# Designing a minibinder for the signal recognition particle 19 kDa protein

Our target is the signal recognition particle 19 kDa protein from Euryarchaeota: MKKMSIWLSNIDSARSRVEGRKIAKGLAIKDPSLSEISSAAEHLNLDPESAETQYPKDQGKDDRSPGRILVEKKYPKARTMKLICDEIRRIRQTTER

We start from this 64-residue minibinder: GGPPPSDDEFDRLVPRVFAELAALQPLSEDDVEQIDDLLDQALKQGKSADQIRAFVRERFAALQ

Here is the predicted structure of the unmutated complex.
């Protein structure tokens, strides 16, 4: 199955569409983390893979979106991002004391 | 003319564009990706809401 990149900026509600957000602000996540994307993708059976394990990066590349998770492409990217955001929101709600 | 939509206005425009195109034909997974890319392209070019709708409709139709 082909993999695709889910960048932190793609789902960050603090970013505008011009700044890299790829879904509606109301569906996006405030201050998302790579671990949250990975956990959500795992729950959705998308076989997540950290890009850091594939490439040595972060040297001189901090001026944009520094991180991404590779996920299996089961759905169009926009739908996958919405599903990941919904799952992050659900996980956050279950861990809010 | 007109100014480009605000981020909130654009977020409301997106589902309207998909609904309009889906009423004309079923949309595949690839169609959804193409339409989203066209929406982003038009927004980044500074188009107004009406111009974005026209641009996406015309360019998507040309790709069929």

Every structure and every effect on binding that I describe is a computed prediction, not a measurement.

## The binder's first and second helices

Let's begin in the binder's first helix, with aspartate 7 to glutamate. This design is built from the starting sequence, and toward the target it is predicted to be the weaker binder. The mutation keeps the negative charge and lengthens the side chain by one methylene group. Neither sequence can be placed reliably on the target, so I have no contacts to explain the difference. The starting sequence remains our template, meaning the best design so far, on which the next mutation is made.

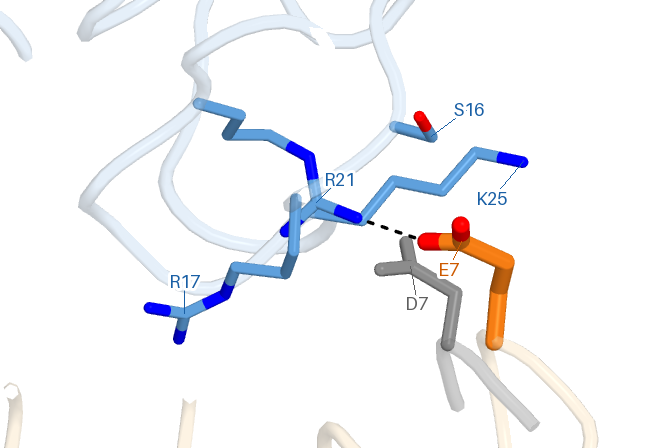
Aspartate 7 to glutamate, with the old side chain in gray, the new one in orange, and target residues Ser16, Arg17, Arg21 and Lys25 in blue. Throughout, dashed lines are the polar contacts of just the one model drawn; the text follows the consensus of the predictions, so the two can differ.

So, glutamate 33 to aspartate, in the second helix, versus the template: the variant is predicted to bind far tighter. We now have a well-defined complex to look at. Asp33 forms a salt bridge with the target's Lys73, rests against Pro76 and Lys77, and hydrogen-bonds to the backbone of Lys77. Since the charge is unchanged, I infer that the shorter side chain puts it in a better place, just where a target loop runs into a helix. This design becomes the template.

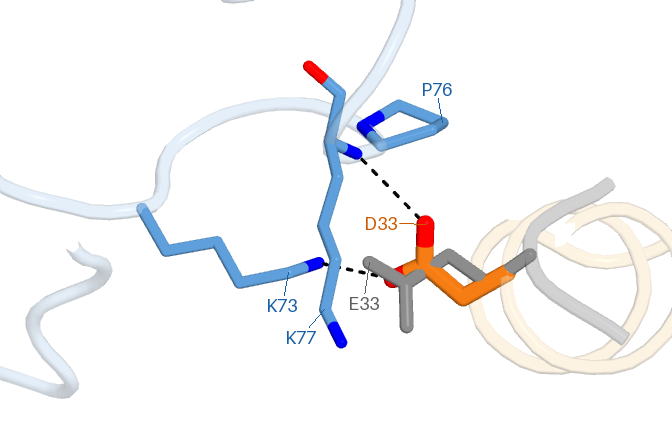
Glutamate 33 to aspartate, with target residues Lys73, Pro76 and Lys77.

Farther along the second helix, we take leucine 43 to glutamate, and the modelled grip on the target loosens sharply. In the template, Leu43 lies against the target's Arg17 and Val18. With glutamate, the binder has no dependable placement. You might expect an acid to suit a nearby arginine, but valine and the stem of arginine offer a nonpolar surface, which probably needs a nonpolar partner. We keep Leu43.

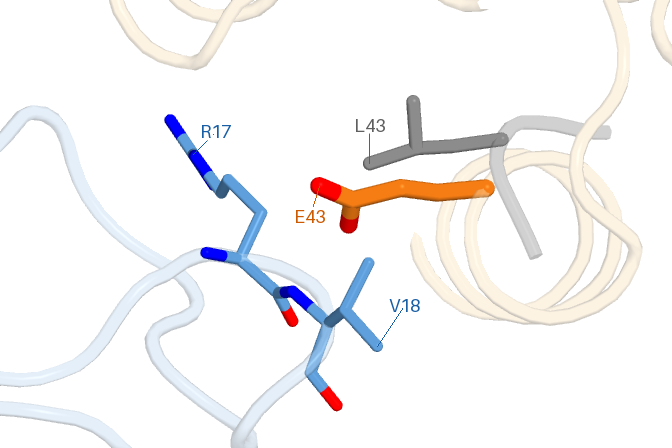
Leucine 43 to glutamate, with target residues Arg17 and Val18.

Back in the first helix, predicted affinity following phenylalanine 18 to lysine turns out higher. Neither side chain keeps up any contact with the target, so the interface doesn't explain this gain. Exchanging an aromatic ring for a flexible, charged side chain might suit the binder's own fold or surface, but that is a guess. Lys18 joins Asp33 in the template.

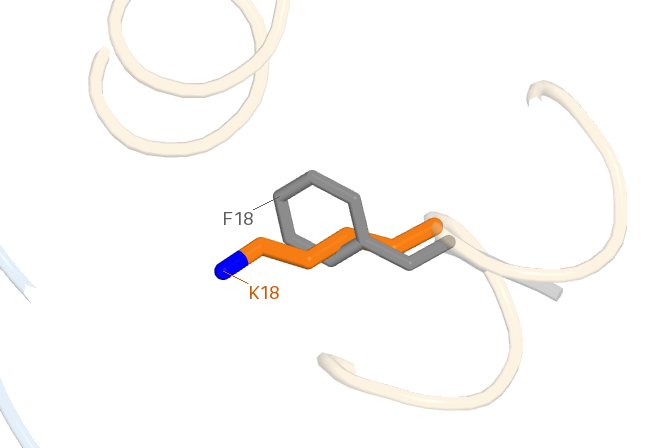
Phenylalanine 18 to lysine, with no target residue near enough to be drawn.

Next, aspartate 33 to leucine is built on that template, and it is predicted to be much the weaker binder. Leucine branches at the same carbon as aspartate, but its side chain can neither pair with the target's Lys73 nor accept a hydrogen bond from the backbone of Lys77. The arrangement of the whole complex becomes uncertain, which suggests that a similar shape is not enough here. Asp33 stays.

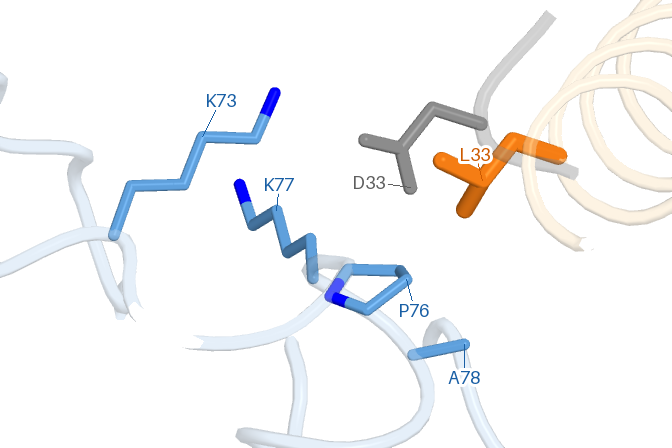
Aspartate 33 to leucine, with target residues Lys73, Pro76, Lys77 and Ala78.

Now aspartate 11 to glutamine, in the first helix, versus the template: the variant is expected to bind far more weakly. Consider what Asp11 does on the target. It makes salt bridges with Arg17 and Arg21, sits against Ala24, and hydrogen-bonds to the backbone of Lys25. Glutamine can still form hydrogen bonds, but it is neutral and longer, and the variant finds no convincing position on the target. Either difference could be responsible. We keep Asp11.

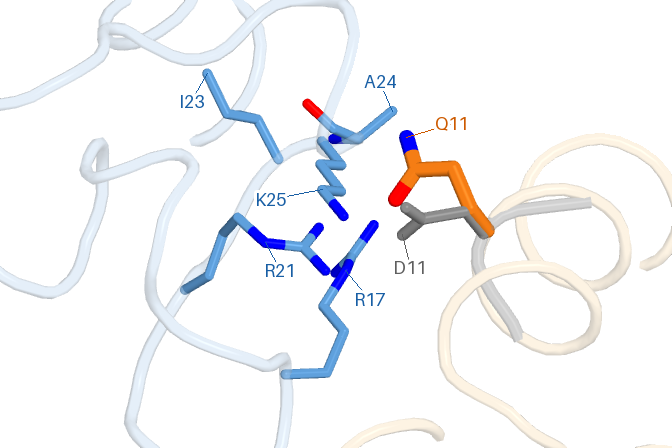
Aspartate 11 to glutamine, with the variant overlaid on the template's pose beside target residues Arg17, Arg21, Ala24 and Lys25.

In the second helix, we change glutamate 29 to tryptophan, and the predicted grip neither tightens nor loosens appreciably. Glu29 leans on Tyr75 and Pro76 in a target loop. Tryptophan keeps that packing and reaches Lys74 as well. Notice that touching more of the target does not automatically make a better design. The template keeps its glutamate.

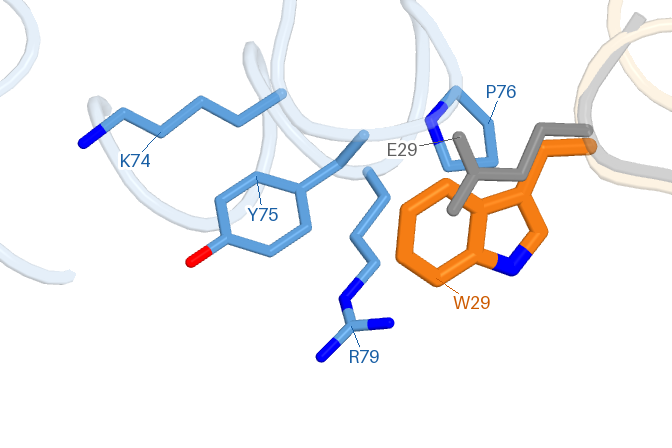
Glutamate 29 to tryptophan, with target residues Lys74, Tyr75, Pro76 and Arg79.

## Around the target's Arg17

Computed affinity following aspartate 40 to arginine, in the binder's second helix, turns out far lower. Asp40 forms salt bridges with the target's Arg17 and Lys22, whereas arginine only grazes Lys22. The binder's Lys44 also stops sitting close to Lys22, but any relief from separating those like charges falls short. The likely trouble is that we have put a long, positive side chain into an already positive patch. We stay with Asp40.

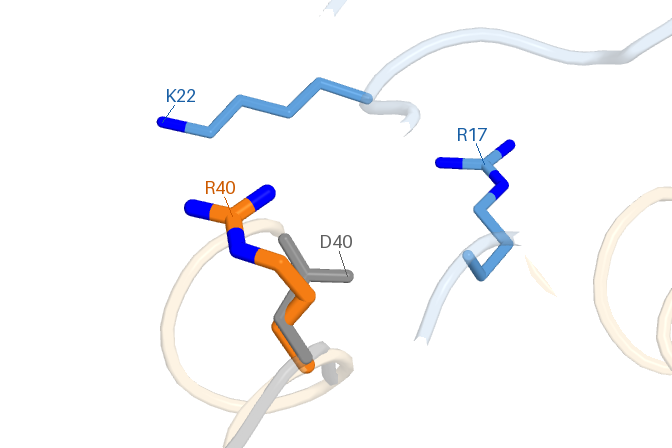
Aspartate 40 to arginine, with target residues Arg17 and Lys22.

The next design built from the template takes aspartate 11 to asparagine, and it is modelled as a far weaker binder. This is a cleaner comparison than glutamine, because asparagine is nearly the same size as aspartate. Even so, the well-defined complex, with its salt bridges to the target's Arg17 and Arg21, gives way to an uncertain one. That points to the negative charge as the thing both amides are missing. The template is unchanged.

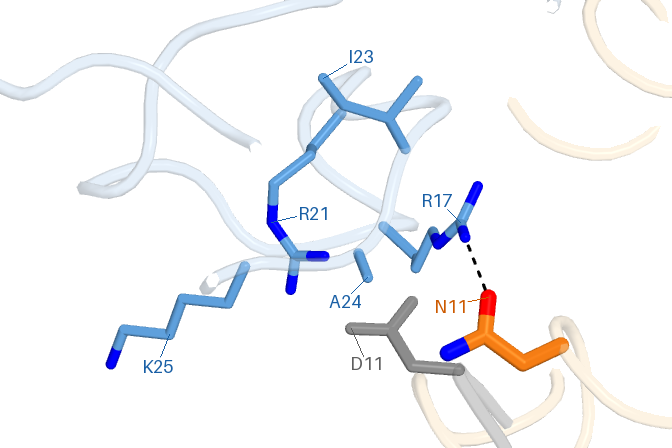
Aspartate 11 to asparagine, with target residues Arg17, Arg21, Ala24 and Lys25.

So, aspartate 11 to tyrosine versus the template: predicted binding is much weaker. Where aspartate fits between the target's arginines and the backbone of Lys25, tyrosine brings a bulky, neutral ring, and no reliable binding geometry emerges. Its size may add to the problem, but the simplest reading of glutamine, asparagine and tyrosine together is that this site needs the carboxylate. Asp11 remains.

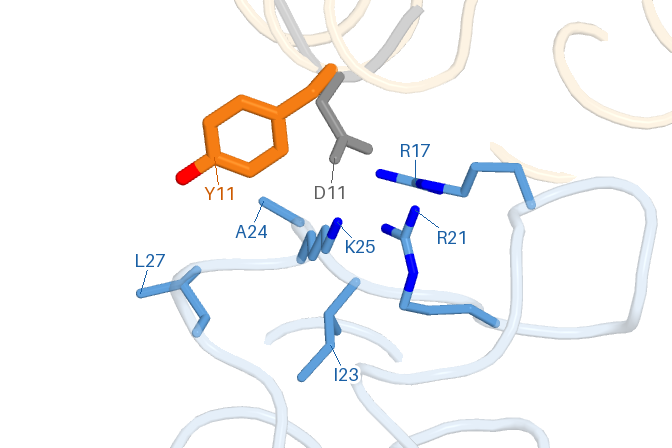
Aspartate 11 to tyrosine, with the variant overlaid on the template's pose beside target residues Arg17, Arg21, Ala24, Lys25 and Leu27.

One residue earlier, we take phenylalanine 10 to aspartate, and the computed grip loosens greatly. The ring of Phe10 lies against the target's Arg17, while aspartate merely brushes Arg17 and Val18. The effects also spread. The binder's Val14 comes into contact with Arg17, but Asp40 loses its salt bridge to that arginine and Leu43 comes off Val18. My inference is that the ring helps hold Arg17 where the second helix can engage it. We keep Phe10.

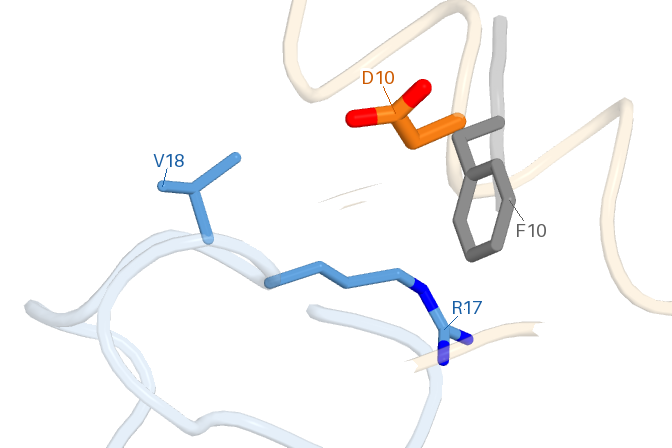
Phenylalanine 10 to aspartate, with target residues Arg17 and Val18.

Predicted affinity following leucine 43 to glycine turns out much lower. Leucine's packing against the target's Arg17 and Val18 shrinks to a glancing contact with Val18. Elsewhere on the second helix, Asp40 loses its salt bridge with Arg17, and Val32 parts from the target's Pro76. Glycine may destabilize the helix, but what it shares with the earlier glutamate is the loss of a hydrophobic side chain, and that seems the likelier common cause. Leu43 stays.

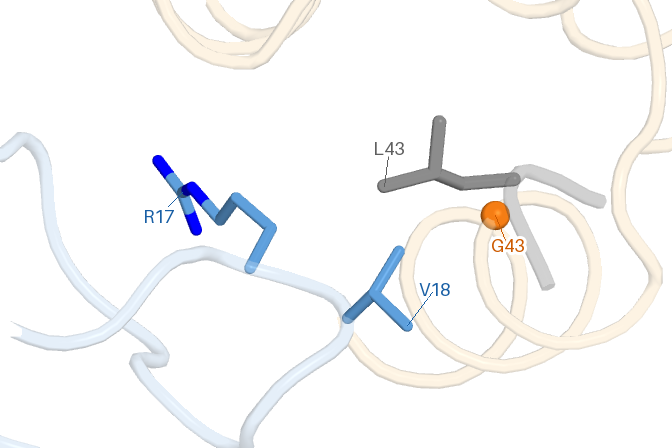
Leucine 43 to glycine, with target residues Arg17 and Val18.

## Along the binder's second helix

We now build glutamate 29 to asparagine from the template, and toward the target it is predicted to be the stronger binder. Asn29 rests on the target's Tyr75 and Pro76, just as glutamate does, so the contacts alone don't account for the gain. Perhaps a compact, neutral side chain sits more comfortably against this loop than either glutamate or tryptophan. We carry Asn29 forward, along with Lys18 and Asp33.

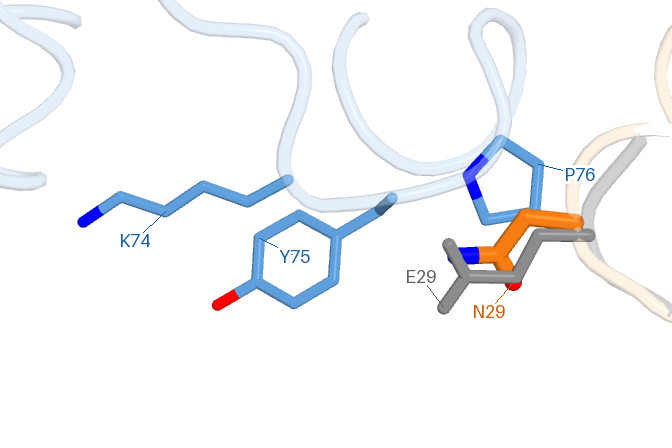
Glutamate 29 to asparagine, with target residues Lys74, Tyr75 and Pro76.

Now aspartate 33 to leucine, this time versus the template containing Asn29: the variant is predicted to bind far more weakly. We again give up the salt bridge to the target's Lys73 and the hydrogen bond to the backbone of Lys77, and again the binder's placement is in doubt. Whatever Asn29 contributes one helical turn away, it apparently cannot stand in for those polar contacts. We keep Asp33.

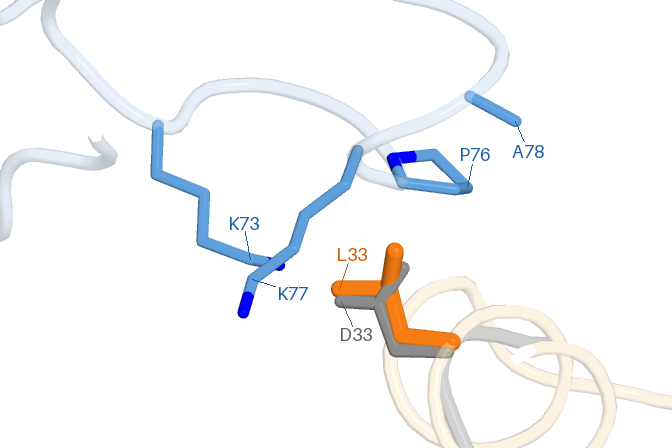
Aspartate 33 to leucine, with the variant overlaid on the template's pose beside target residues Lys73, Pro76, Lys77 and Ala78.

With aspartate 40 to leucine, the modelled grip stays about the same. The salt bridges to the target's Arg17 and Lys22 give way to faint contacts, and the binder's Lys44 is no longer near the like charge of Lys22. Those changes may offset each other, or the bridges may be worth little. Recall that arginine removes the same interactions at a large cost, so its penalty probably comes from its own charge or bulk. With no clear gain, the template retains Asp40.

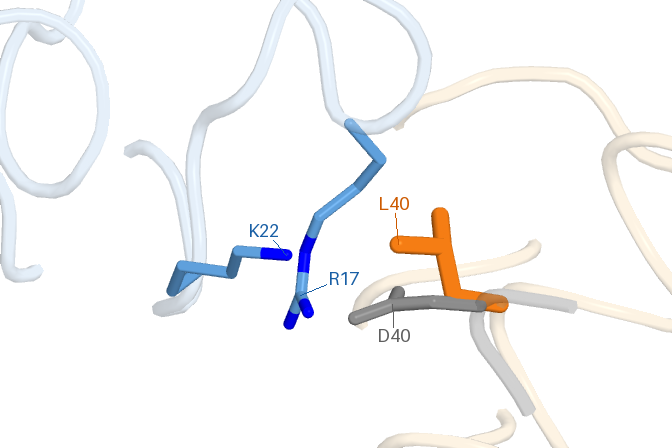
Aspartate 40 to leucine, with target residues Arg17 and Lys22.

Expected affinity following aspartate 33 to glutamate turns out lower. In this background, we can see what the longer acid does. It keeps the salt bridge to the target's Lys73, still touches Lys77, and even adds a salt bridge there. However, it loses the hydrogen bond to the Lys77 backbone and the packing against Pro76, while the binder's Asn29 slips off Tyr75. I take this to mean that a close fit to the backbone matters more here than extra charge pairing. Asp33 stays.

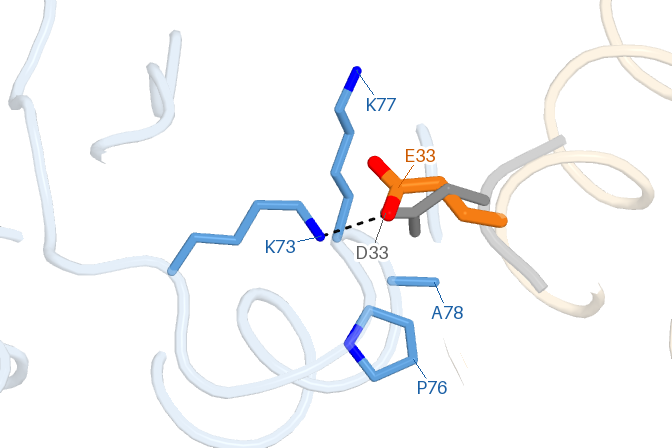
Aspartate 33 to glutamate, with target residues Lys73, Pro76, Lys77 and Ala78.

Aspartate 36 to valine is built from the same template, and it is predicted to be by far the weaker binder. Asp36 only skims the target's Ala78, and valine only skims Arg17, so direct contacts explain little. Valine tends to be a poor helix former, and the mutation also removes a negative charge near a positive surface. Either could matter, and this design cannot separate them. We keep Asp36.

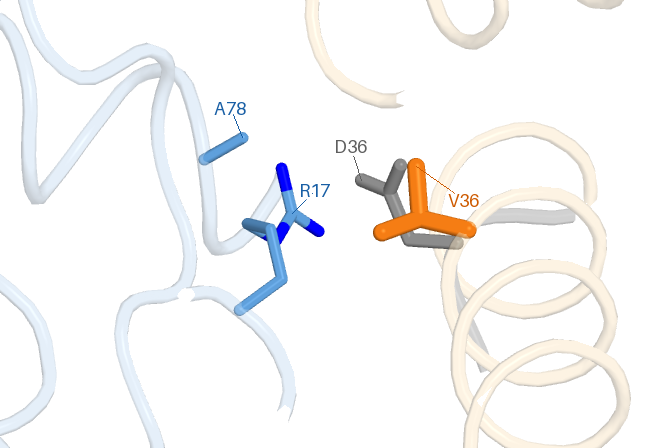
Aspartate 36 to valine, with target residues Arg17 and Ala78.

## The interface as a whole

The best design of the series combines phenylalanine 18 to lysine, glutamate 29 to asparagine and glutamate 33 to aspartate. It is predicted to bind far better than the starting sequence, and its interface is modelled with confidence.

Here is its sequence: GGPPPSDDEFDRLVPRVKAELAALQPLSNDDVDQIDDLLDQALKQGKSADQIRAFVRERFAALQ

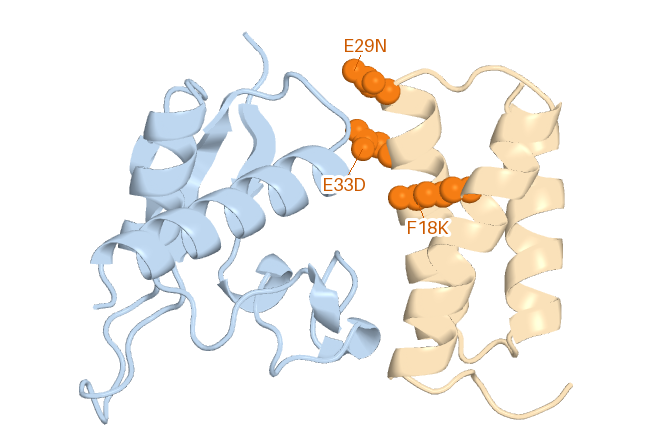
The whole final complex, with the target in pale blue, the binder in pale orange, and the side chains that differ from the start as orange spheres.

So what does this target want from a binder? The predictions favor short acids that reach both a positive side chain and the target's backbone. On the binder's first helix, Asp11 pairs with Arg17 and Arg21 and bonds to the backbone of Lys25. Beside it, Asp7 engages the target's Ser16, Arg21 and Arg17 backbone, while Asp8, which is never varied, pairs with Lys25. On the second helix, Asp33 links the target's Lys73 with the backbone of Lys77.

The predictions also favor hydrophobic cover, from Phe10 on the target's Arg17 and from Leu43 on Arg17 and Val18. At the target's Tyr75 and Pro76, they prefer a small, neutral asparagine at binder position 29, with the untested Val32 also resting on Pro76. They favor lysine over phenylalanine at 18 and aspartate over valine at 36, for reasons the contacts leave open, and they accept either aspartate or leucine at 40.

What they advise against is a neutral replacement at 11 or 33, a longer acid at 7 or 33, arginine at 40, and stripping away the side chain at 43. And however positive this target's surface looks, they disfavor trading the hydrophobic residues at 10 and 43 for more acids.